# Fitting a Minibinder to a Zinc Finger DNA Binding Protein

How do you grip a surface where small nonpolar patches sit among lysines, arginines, glutamates and histidines? A binder has to cover the greasy parts without leaving polar groups cut off from both water and a partner. That is the problem posed by this site on a zinc finger DNA binding protein from butterflies (Papilionoidea).

The target sequence, possibly one domain of the protein: MWRVISIDFLNLDSTPVKATDSFDDLTGIDAQNVTLRRFHPTASKPTTPTKPDASYTPETGRDFVLRSEFSSMIRDEIRTAIRDIFDEEFSKIKRQVLEFQESISYMNKQFEIAVSDIKLCTESTKQLEIENTALKSKVHDLEARLAQVEQDARQTNLEIHCLPEHKQENLVNTVLQLAKVVSFPLTDNDILSCNRVQKFNPKSKMPRTVICRLPSRLKRDNLLAAVLSFNKANPKQKLNTKLLGYGDAESPVYVSEHLTPANRSLHAATRIKAKEKQYKFVWVRNGKIFVRKDESSPALVIAHMDALKKLIN

The starting minibinder: MSRPAEELRRMIRQLAADEEMDLEDKAHALNLAWDAASEALGGRIPPELDEEARRQFEEFAEEWRR

This is the structural model for those sequences.
């Protein structure tokens, strides 16, 4: 299409190969005259004497006058015929030139429309890219704010992991027993709610996490601290299912802050990456995930998955 | 498979292949990853993947008892 629109391809400047030379050839046909051969009749000297000058002059003179008049008449008719042919062919060429001018004018209009449309499309695309970038930035900011709000809503909650799931379980009593094991004073009134997370797959045998809501962040934090202290004081018998009264095979039980799904994934990935990079400490505080390489290193906050790429051995 | 399910499968395999983490840390990380996937999917973890997670957790727990 671009090459069809190119005026250089149609190039009226290709004039070095011209049809006008053909017209010049047609007008040159005038030089080809019809020749008459009866200029001098052989009977110019008659046997009967007449006026000699009239006999020679009139027939020869008549032949010259007739040849001259006939030659002039033929020449005029040939000139008229050639002029008529030339005018007809020139009119055809004029019509063709006018048709080409109209086509070029139309193509120029279509080209101007196309250029105008391209300019409008380019400007619209540029504006849409600006808006898209601004919207992506706004979505990113709103996602971060939502994540913070969701995490703040969980600030009084505990996650209790790996508790064997039984149909007739009493989770309130289990949490009270947990508190008793770690020597933390807790009563029924201190447990505002205690439920397992929603289960949509009844065939799953993975124990669902228990979410326990306490009256305040301070009480939540103090219970977590009690669990940590118990585990430090009892390195050979840390918090486990047997201490909580389960009859099943003994397995570890974990208590942590209630994290959003994104922060739980981040916490799990952080523990793996920190171990790979020889970071000694990984912990969660106020819904934030921290790592520290050793006792003399500063703590780093892991706010997103990309931060894990920056951990250095 | 969905993005949360792919993340869970990757984590299970990373934990199973890791030889340096303590078993308690492995079991904890596995449980965290499973919980995250379960909540993100509304509990609709693919059954094969759910069983893989359970089996791996039991393996860590059995080894931990020793």
């Amino acid at each position: 299409m671009w090459r069809v629109i190119s005026i250089d391809f149609l190039n009226l400047d290709s004039t070095p190969v011209k049809a006008t030379d053909s017209f010049d050839d047609l007008t040159g046909i005038d030089a080809q005259n019809v020749t008459l051969r009866r200029f001098h009749p052989t009977a110019s000297k008659p046997t009967t004497p007449t006026k000699p000058d009239a006999s020679y002059t009139p027939e020869t003179g008549r032949d010259f006058v007739l040849r001259s008049e006939f030659s002039s008449m033929i020449r005029d008719e040939i000139r008229t015929a050639i002029r008529d042919i030339f005018d007809e062919e020139f009119s055809k060429i004029k019509r063709q030139v006018l048709e080409f001018q109209e086509s070029i004018s139309y193509m120029n209009k279509q080209f101007e429309i196309a250029v105008s449309d391209i300019k409008l499309c380019t400007e619209s695309t540029k504006q849409l890219e600006i808006e898209n970038t601004a919207l992506k930035s706004k979505v990113h900011d709103l996602e971060a704010r939502l994540a913070q709000v969701e995490q703040d809503a969980r600030q009084t909650n505990l996650e209790i992991h790996c508790l064997p799931e039984h149909k007739q379980e009493n989770l309130v009593n289990t949490v009270l027993q947990l508190a008793k094991v770690v020597s933390f004073p807790l009563t029924d009134n201190d447990i505002l709610s205690c439920n397992r997370v929603q289960k949509f797959n009844p065939k799953s045998k993975m124990p669902r996490t228990v979410i326990c809501r306490l009256p305040s962040r301070l009480k939540r934090d103090n219970l977590l601290a009690a669990v940590l202290s118990f585990n430090k004081a009892n390195p050979k018998q840390k918090l486990n299912t047997k201490l909580l009264g389960y009859g099943d095979a003994e397995s570890p039980v974990y208590v942590s802050e209630h994290l959003t799904p994104a922060n739980r994934s981040l916490h799990a990935a952080t523990r793996i990456k920190a171990k790979e990079k020889q970071y000694k400490f990984v912990w969660v505080r106020n819904g934030k995930i921290f790592v520290r390489k050793d006792e003399s290193s500063p703590a780093l906050v892991i706010a997103h998955m990309d931060a894990l790429k920056k951990l250095i051995n | 498979m969905s993005r949360p399910a792919e993340e869970l499968r990757r984590m299970i395999r990373q934990l199973a292949a890791d030889e340096e983490m303590d078993l308690e840390d492995k079991a904890h990380a596995l449980n965290l990853a499973w919980d995250a996937a379960s909540e993100a999917l509304g509990g609709r973890i693919p059954p094969e993947l759910d069983e893989e997670a359970r089996r791996q957790f039991e393996e860590f727990a059995e080894e931990w008892r020793r």

Every structure here is computed rather than measured, as is every verdict on whether binding rises, falls or holds steady. A script picks the substitutions, and each variant is compared with the best design so far, called the reference. The binder has 66 residues, so every higher residue number belongs to the target.

## M11R and A36G

Q: Would M11R with A36G compromise the binder's hold on the target?

A: Yes, the predicted hold weakens. In the starting design, M11 on helix 1 rests against A268, A269 and I272, while A36 on helix 2 meets P261, R264 and S265. The variant cannot be placed reliably, so its contacts are unknown. Arginine may suit that nonpolar patch poorly, and glycine may loosen the helix. The starting design remains the reference.

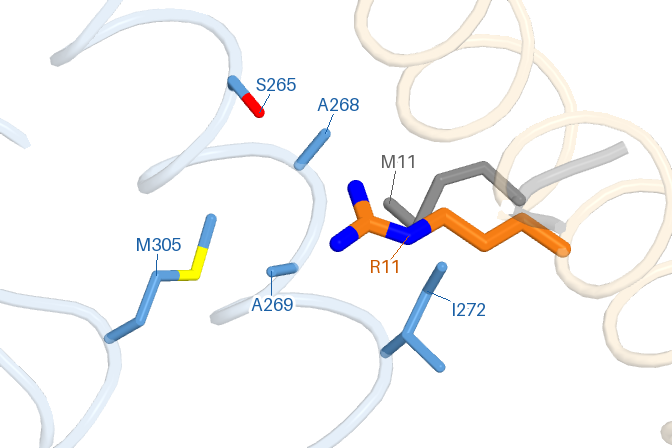
M11R near target A268, A269 and I272, with the old side chain gray, the new one orange and target residues blue. Each close-up shows one of several predicted models, with close polar atoms joined by dashes; the description keeps to bonds found in a majority of the models.

## E7L and L32Q

Q: Do E7L and L32Q affect binding?

A: They seem to: modelled binding weakens. Position 7 makes no lasting target contact either way. On helix 2, L32 lies against R264, H267 and A268. Q32 loses R264 but hydrogen-bonds to H267 and R271, and binder H28 also engages R271. The new bonds may not repay the cost of taking glutamine out of water, though E7L could contribute. Neither is kept.

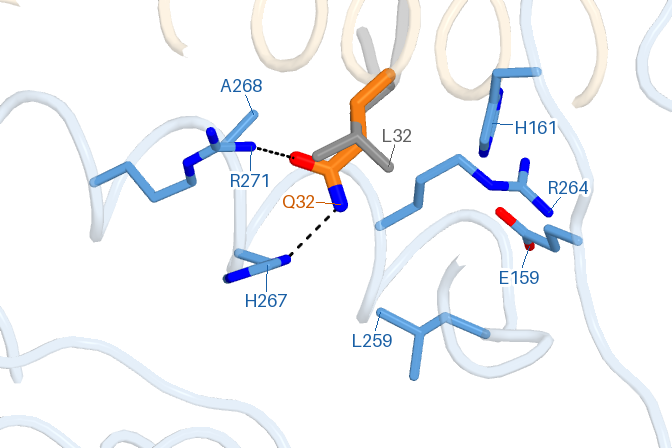
L32Q among target R264, H267, A268 and R271.

## E24S, N31M and R54F

Q: Do E24S, N31M and R54F reduce affinity?

A: No, predicted affinity increases. On helix 2, S24 gives up glutamate's salt bridge to K238, keeps the backbone hydrogen bond to Y254 and adds another bond to that residue. M31 trades asparagine's hydrogen bond to H161 for packing that extends from C162 to M206 and P207. On helix 3, F54 touches K205 and M206, as arginine did.

More nonpolar cover around M206 is a plausible explanation, but no substitution is isolated. All three enter the reference.

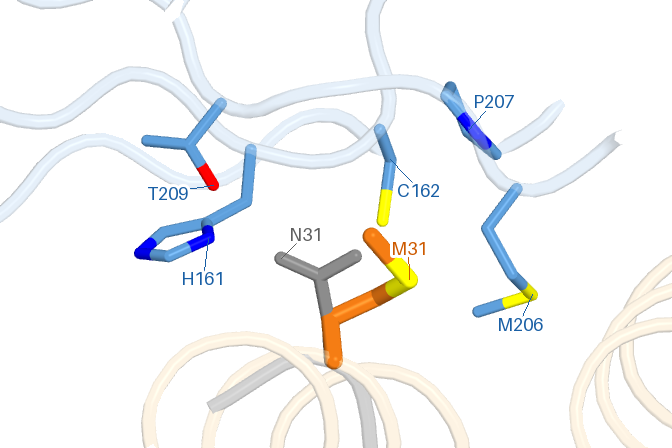
N31M beside target H161, C162, M206 and P207.

## G43N and R65Y

Q: Is there any binding benefit from G43N with R65Y?

A: None; the pair is a large predicted liability. In a binder loop, N43 leans on F200, which glycine only grazed. On helix 3, Y65 spreads across E250, S251 and P252, bonding to the backbone of S251 where arginine bonded to that of E250. Binder W64 loses E250 and M31 loses P207, so the new contacts may come at the expense of existing ones. The reference stands.

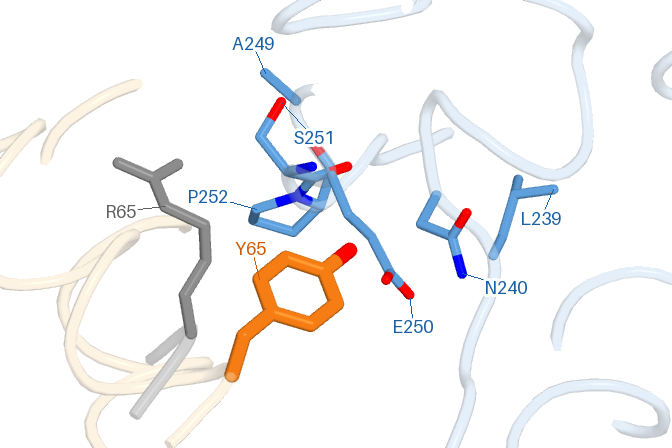
R65Y alongside target E250, S251 and P252.

## E39A and A53E

Q: Does the variant with E39A and A53E hold on as well as the reference?

A: No, it is predicted to hold far less well. In the reference, E39 on helix 2 touches P261 and forms a salt bridge with R264, while A53 on helix 3 just brushes M206. No trustworthy pose emerges for the variant, so contacts cannot show which substitution does the damage. Both are dropped.

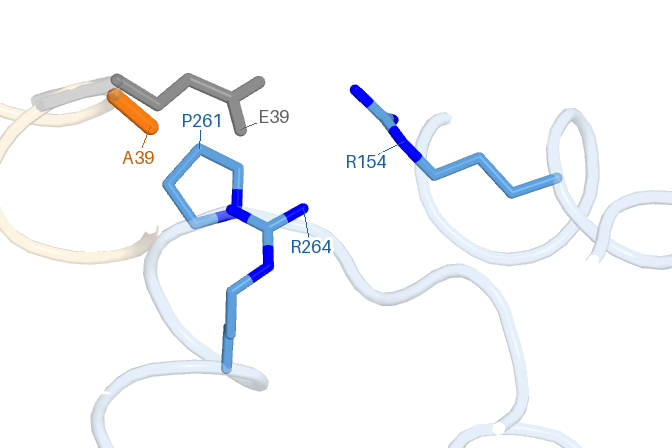
E39A near target R154, P261 and R264, with the variant laid onto the earlier design's pose.

## L32W

Q: Does L32W make the binder stick better?

A: No, computed binding gets worse. Tryptophan keeps leucine's contacts with H161, R264 and H267 but exchanges A268 for R271. Elsewhere, binder M11 loses A269 and M21 loses K275, suggesting that the bulky ring nudges the binder away from this target helix. Leucine stays.

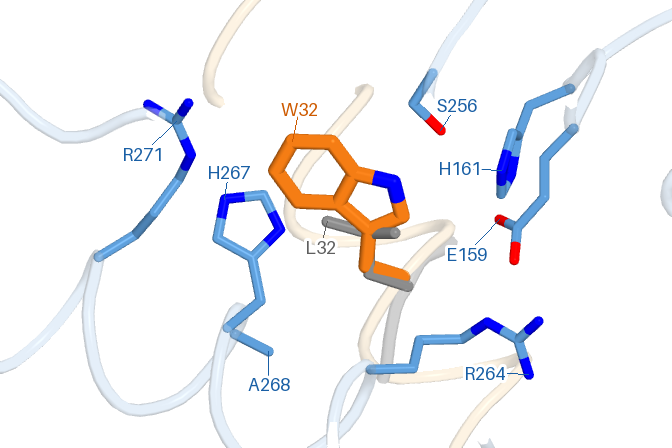
L32W among target H161, R264, H267, A268 and R271.

## F54V

Q: Would F54V compromise the binder's hold?

A: Yes, a weaker hold is expected. Valine still touches K205 and M206, but binder M31 loses P207. The smaller side chain probably covers this patch less fully, and valine's branching is also less favorable in a helix. Phenylalanine stays.

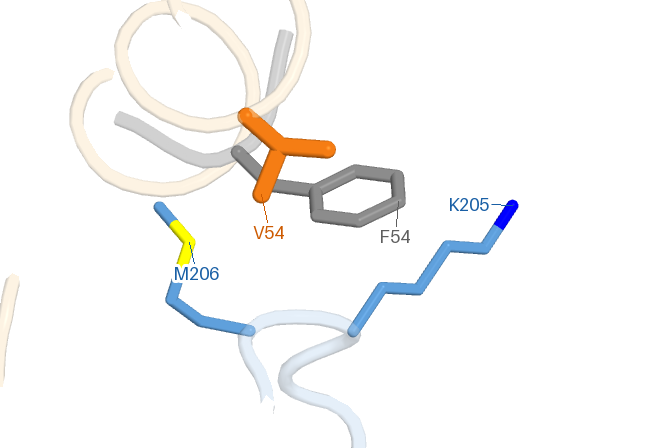
F54V next to target K205 and M206.

## D25M, H28L and E39F

Q: Do D25M, H28L and E39F change how well the binder binds?

A: They seem to: predicted binding weakens sharply. All three lie on helix 2. Position 25 only skims the target before and after. L28 loses histidine's packing against Y254, and F39 keeps P261 but cannot form the R264 salt bridge. Binder L15 also loses I272, and S24 loses a hydrogen bond to Y254. Nonpolar side chains apparently offer little without a snug fit. The reference is unchanged.

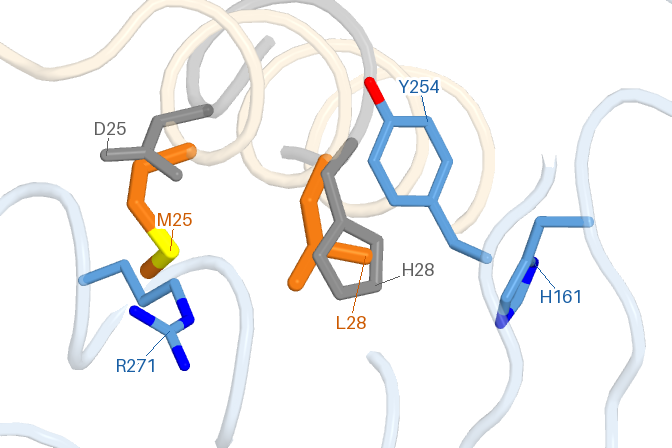
H28L and D25M near target H161, Y254 and R271.

## H28A and R65L

Q: Do H28A and R65L lower affinity?

A: Yes, computed affinity falls steeply, and the variant's position on the target is uncertain. Alanine lacks the ring that H28 sets against Y254, and leucine's side chain cannot reproduce the hydrogen bond from R65 to the E250 backbone. Either loss could matter, and neither substitution is carried forward.

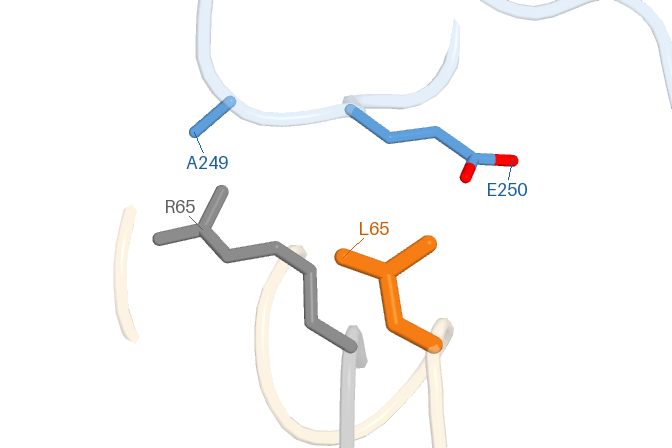
R65L beside target A249 and E250.

## A33K, W34I and E39L

Q: Does binding gain anything from A33K, W34I and E39L?

A: Nothing; together they are a major predicted liability. Along helix 2 of the reference, A33 grazes A268, W34 rests on M206, and E39 meets P261 and R264. The variant has no dependable pose. Crowding by lysine or loss of the tryptophan ring might contribute, but the effects cannot be separated. All three are discarded.

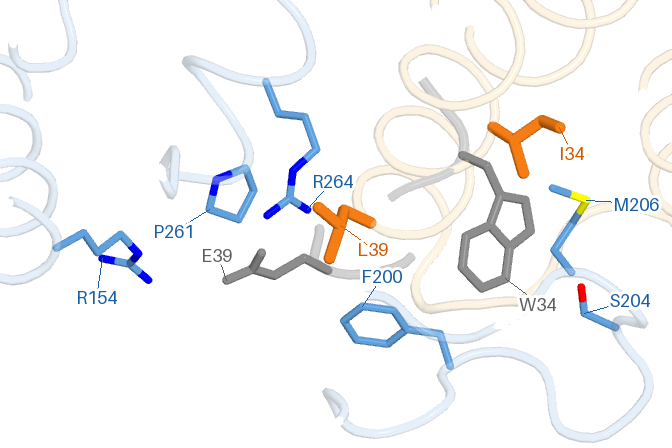
E39L and W34I with target F200, M206, P261 and R264.

## M31F

Q: Does the M31F variant hold on as well as before?

A: Yes, and it is predicted to hold even better. Phenylalanine retains methionine's contacts with C162, M206 and P207 and adds H161, while binder H28 gains a hydrogen bond to H161. A flat, rigid ring probably fills this patch better than a flexible chain. As the only substitution, M31F earns the credit and joins the reference.

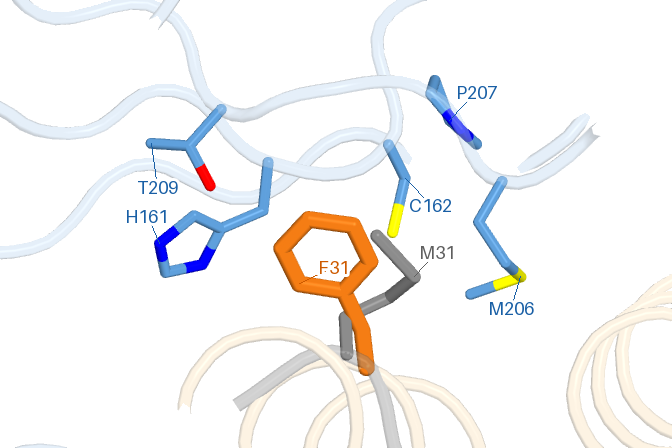
M31F among target H161, C162, M206 and P207.

## E39G

Q: Does E39G help the binder stick?

A: No, modelled binding stays roughly where it was. Glycine gives up both the P261 contact and the R264 salt bridge, so these seem to add little here. That hints that the earlier variants altering E39 suffered from their other substitutions, although they were built on a different reference. E39 is retained.

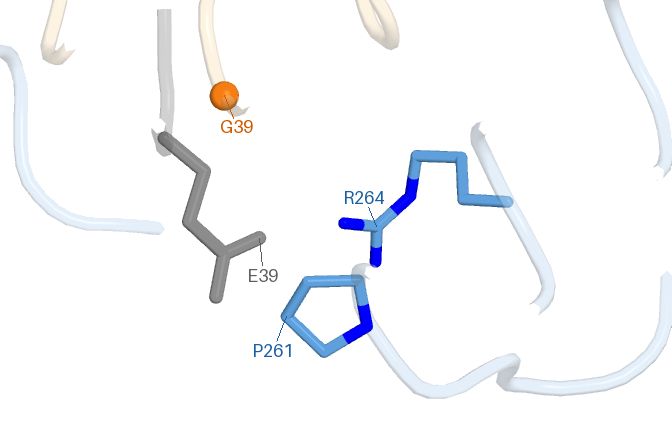
E39G near target P261 and R264.

## F31R and R65S

Q: Would F31R with R65S loosen the binder's grip?

A: Yes, the predicted grip slackens. R31 still touches H161 and C162 and hydrogen-bonds to T209 and the P207 backbone, but it no longer packs against M206 or P207. S65 touches E250 without arginine's backbone bond or A249 contact. Binder D35 swaps its R264 salt bridge for a bond to H161, while S24 and H28 each lose a hydrogen bond. The new polar contacts apparently fail to cover these losses, and the reference stands.

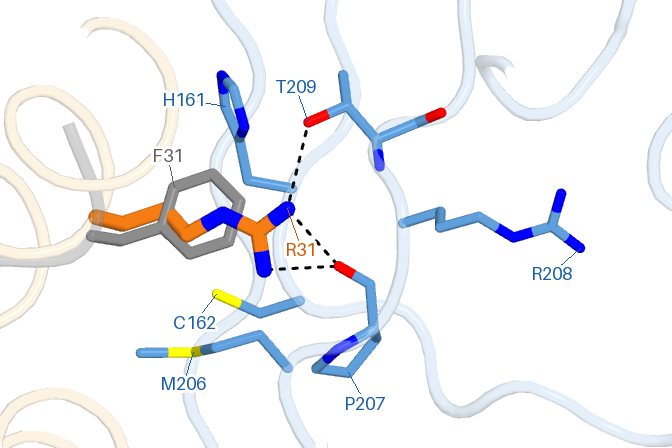
F31R among target H161, C162, M206, P207 and T209.

## D35E and S38E

Q: Do D35E and S38E make a difference to binding?

A: They seem to: predicted binding improves. On helix 2, E35 keeps aspartate's hydrogen bond to T209 and salt bridge to R264, and it remains near the like-charged E159. S38 had no lasting contact, whereas E38 lies against F200 and hydrogen-bonds to the N201 backbone. Binder M11 gains R271, and D18 replaces M21 against K275. The longer reach of E38 is a plausible cause, but neither substitution is tested alone. Both are kept.

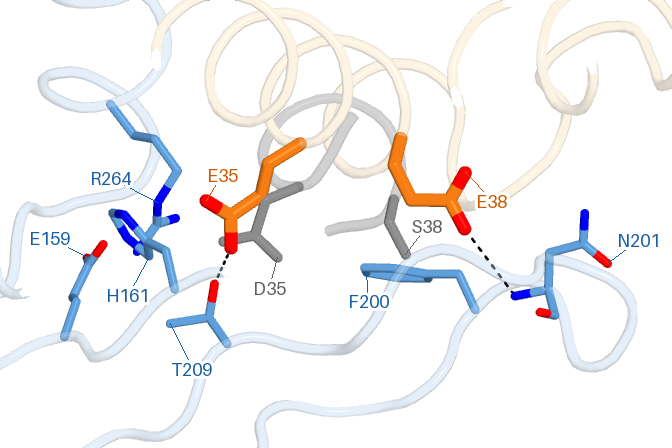
D35E and S38E with target E159, F200, N201, T209 and R264.

## The design with E24S, N31F, D35E, S38E and R54F

This last reference is the best design overall. It has a confidently modelled interface and is predicted to bind far better than the start.

Its sequence: MSRPAEELRRMIRQLAADEEMDLSDKAHALFLAWEAAEEALGGRIPPELDEEAFRQFEEFAEEWRR

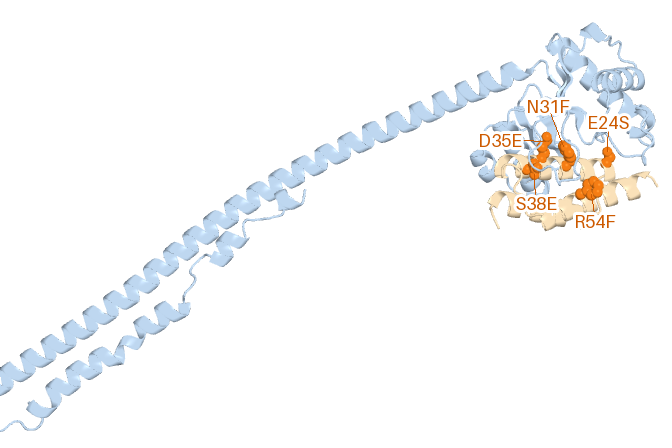
The final complex, with the target pale blue, the binder pale orange and side chains that differ from the start as orange spheres.

## What this target wants from a binder

The predictions favor an aromatic cluster over target C162 and M206, made of binder F31, W34, F54 and F57. The clearest evidence comes from single substitutions: phenylalanine outperforms methionine at 31 and valine at 54. At 32, the medium-sized leucine is preferred to tryptophan.

Around that cluster, the favored design sets a small hydroxyl, S24, against Y254 and a polar ring, H28, between Y254 and H161. Acidic E35 meets T209 and R264, while E38 reaches F200 and N201. Nonpolar M11 covers I272, and W64 and R65 hold the loop around E250. These preferences are less certain, since they rest on modelled contacts or combined substitutions.

The predictions argue against extra bulk at 32 and valine at 54. More tentatively, they discourage arginine at 11 or 31, glutamine at 32, and replacing H28, W34 or R65. Position 39 tolerates glycine despite losing a salt bridge, so a contact that appears in a model is not always one the binder needs.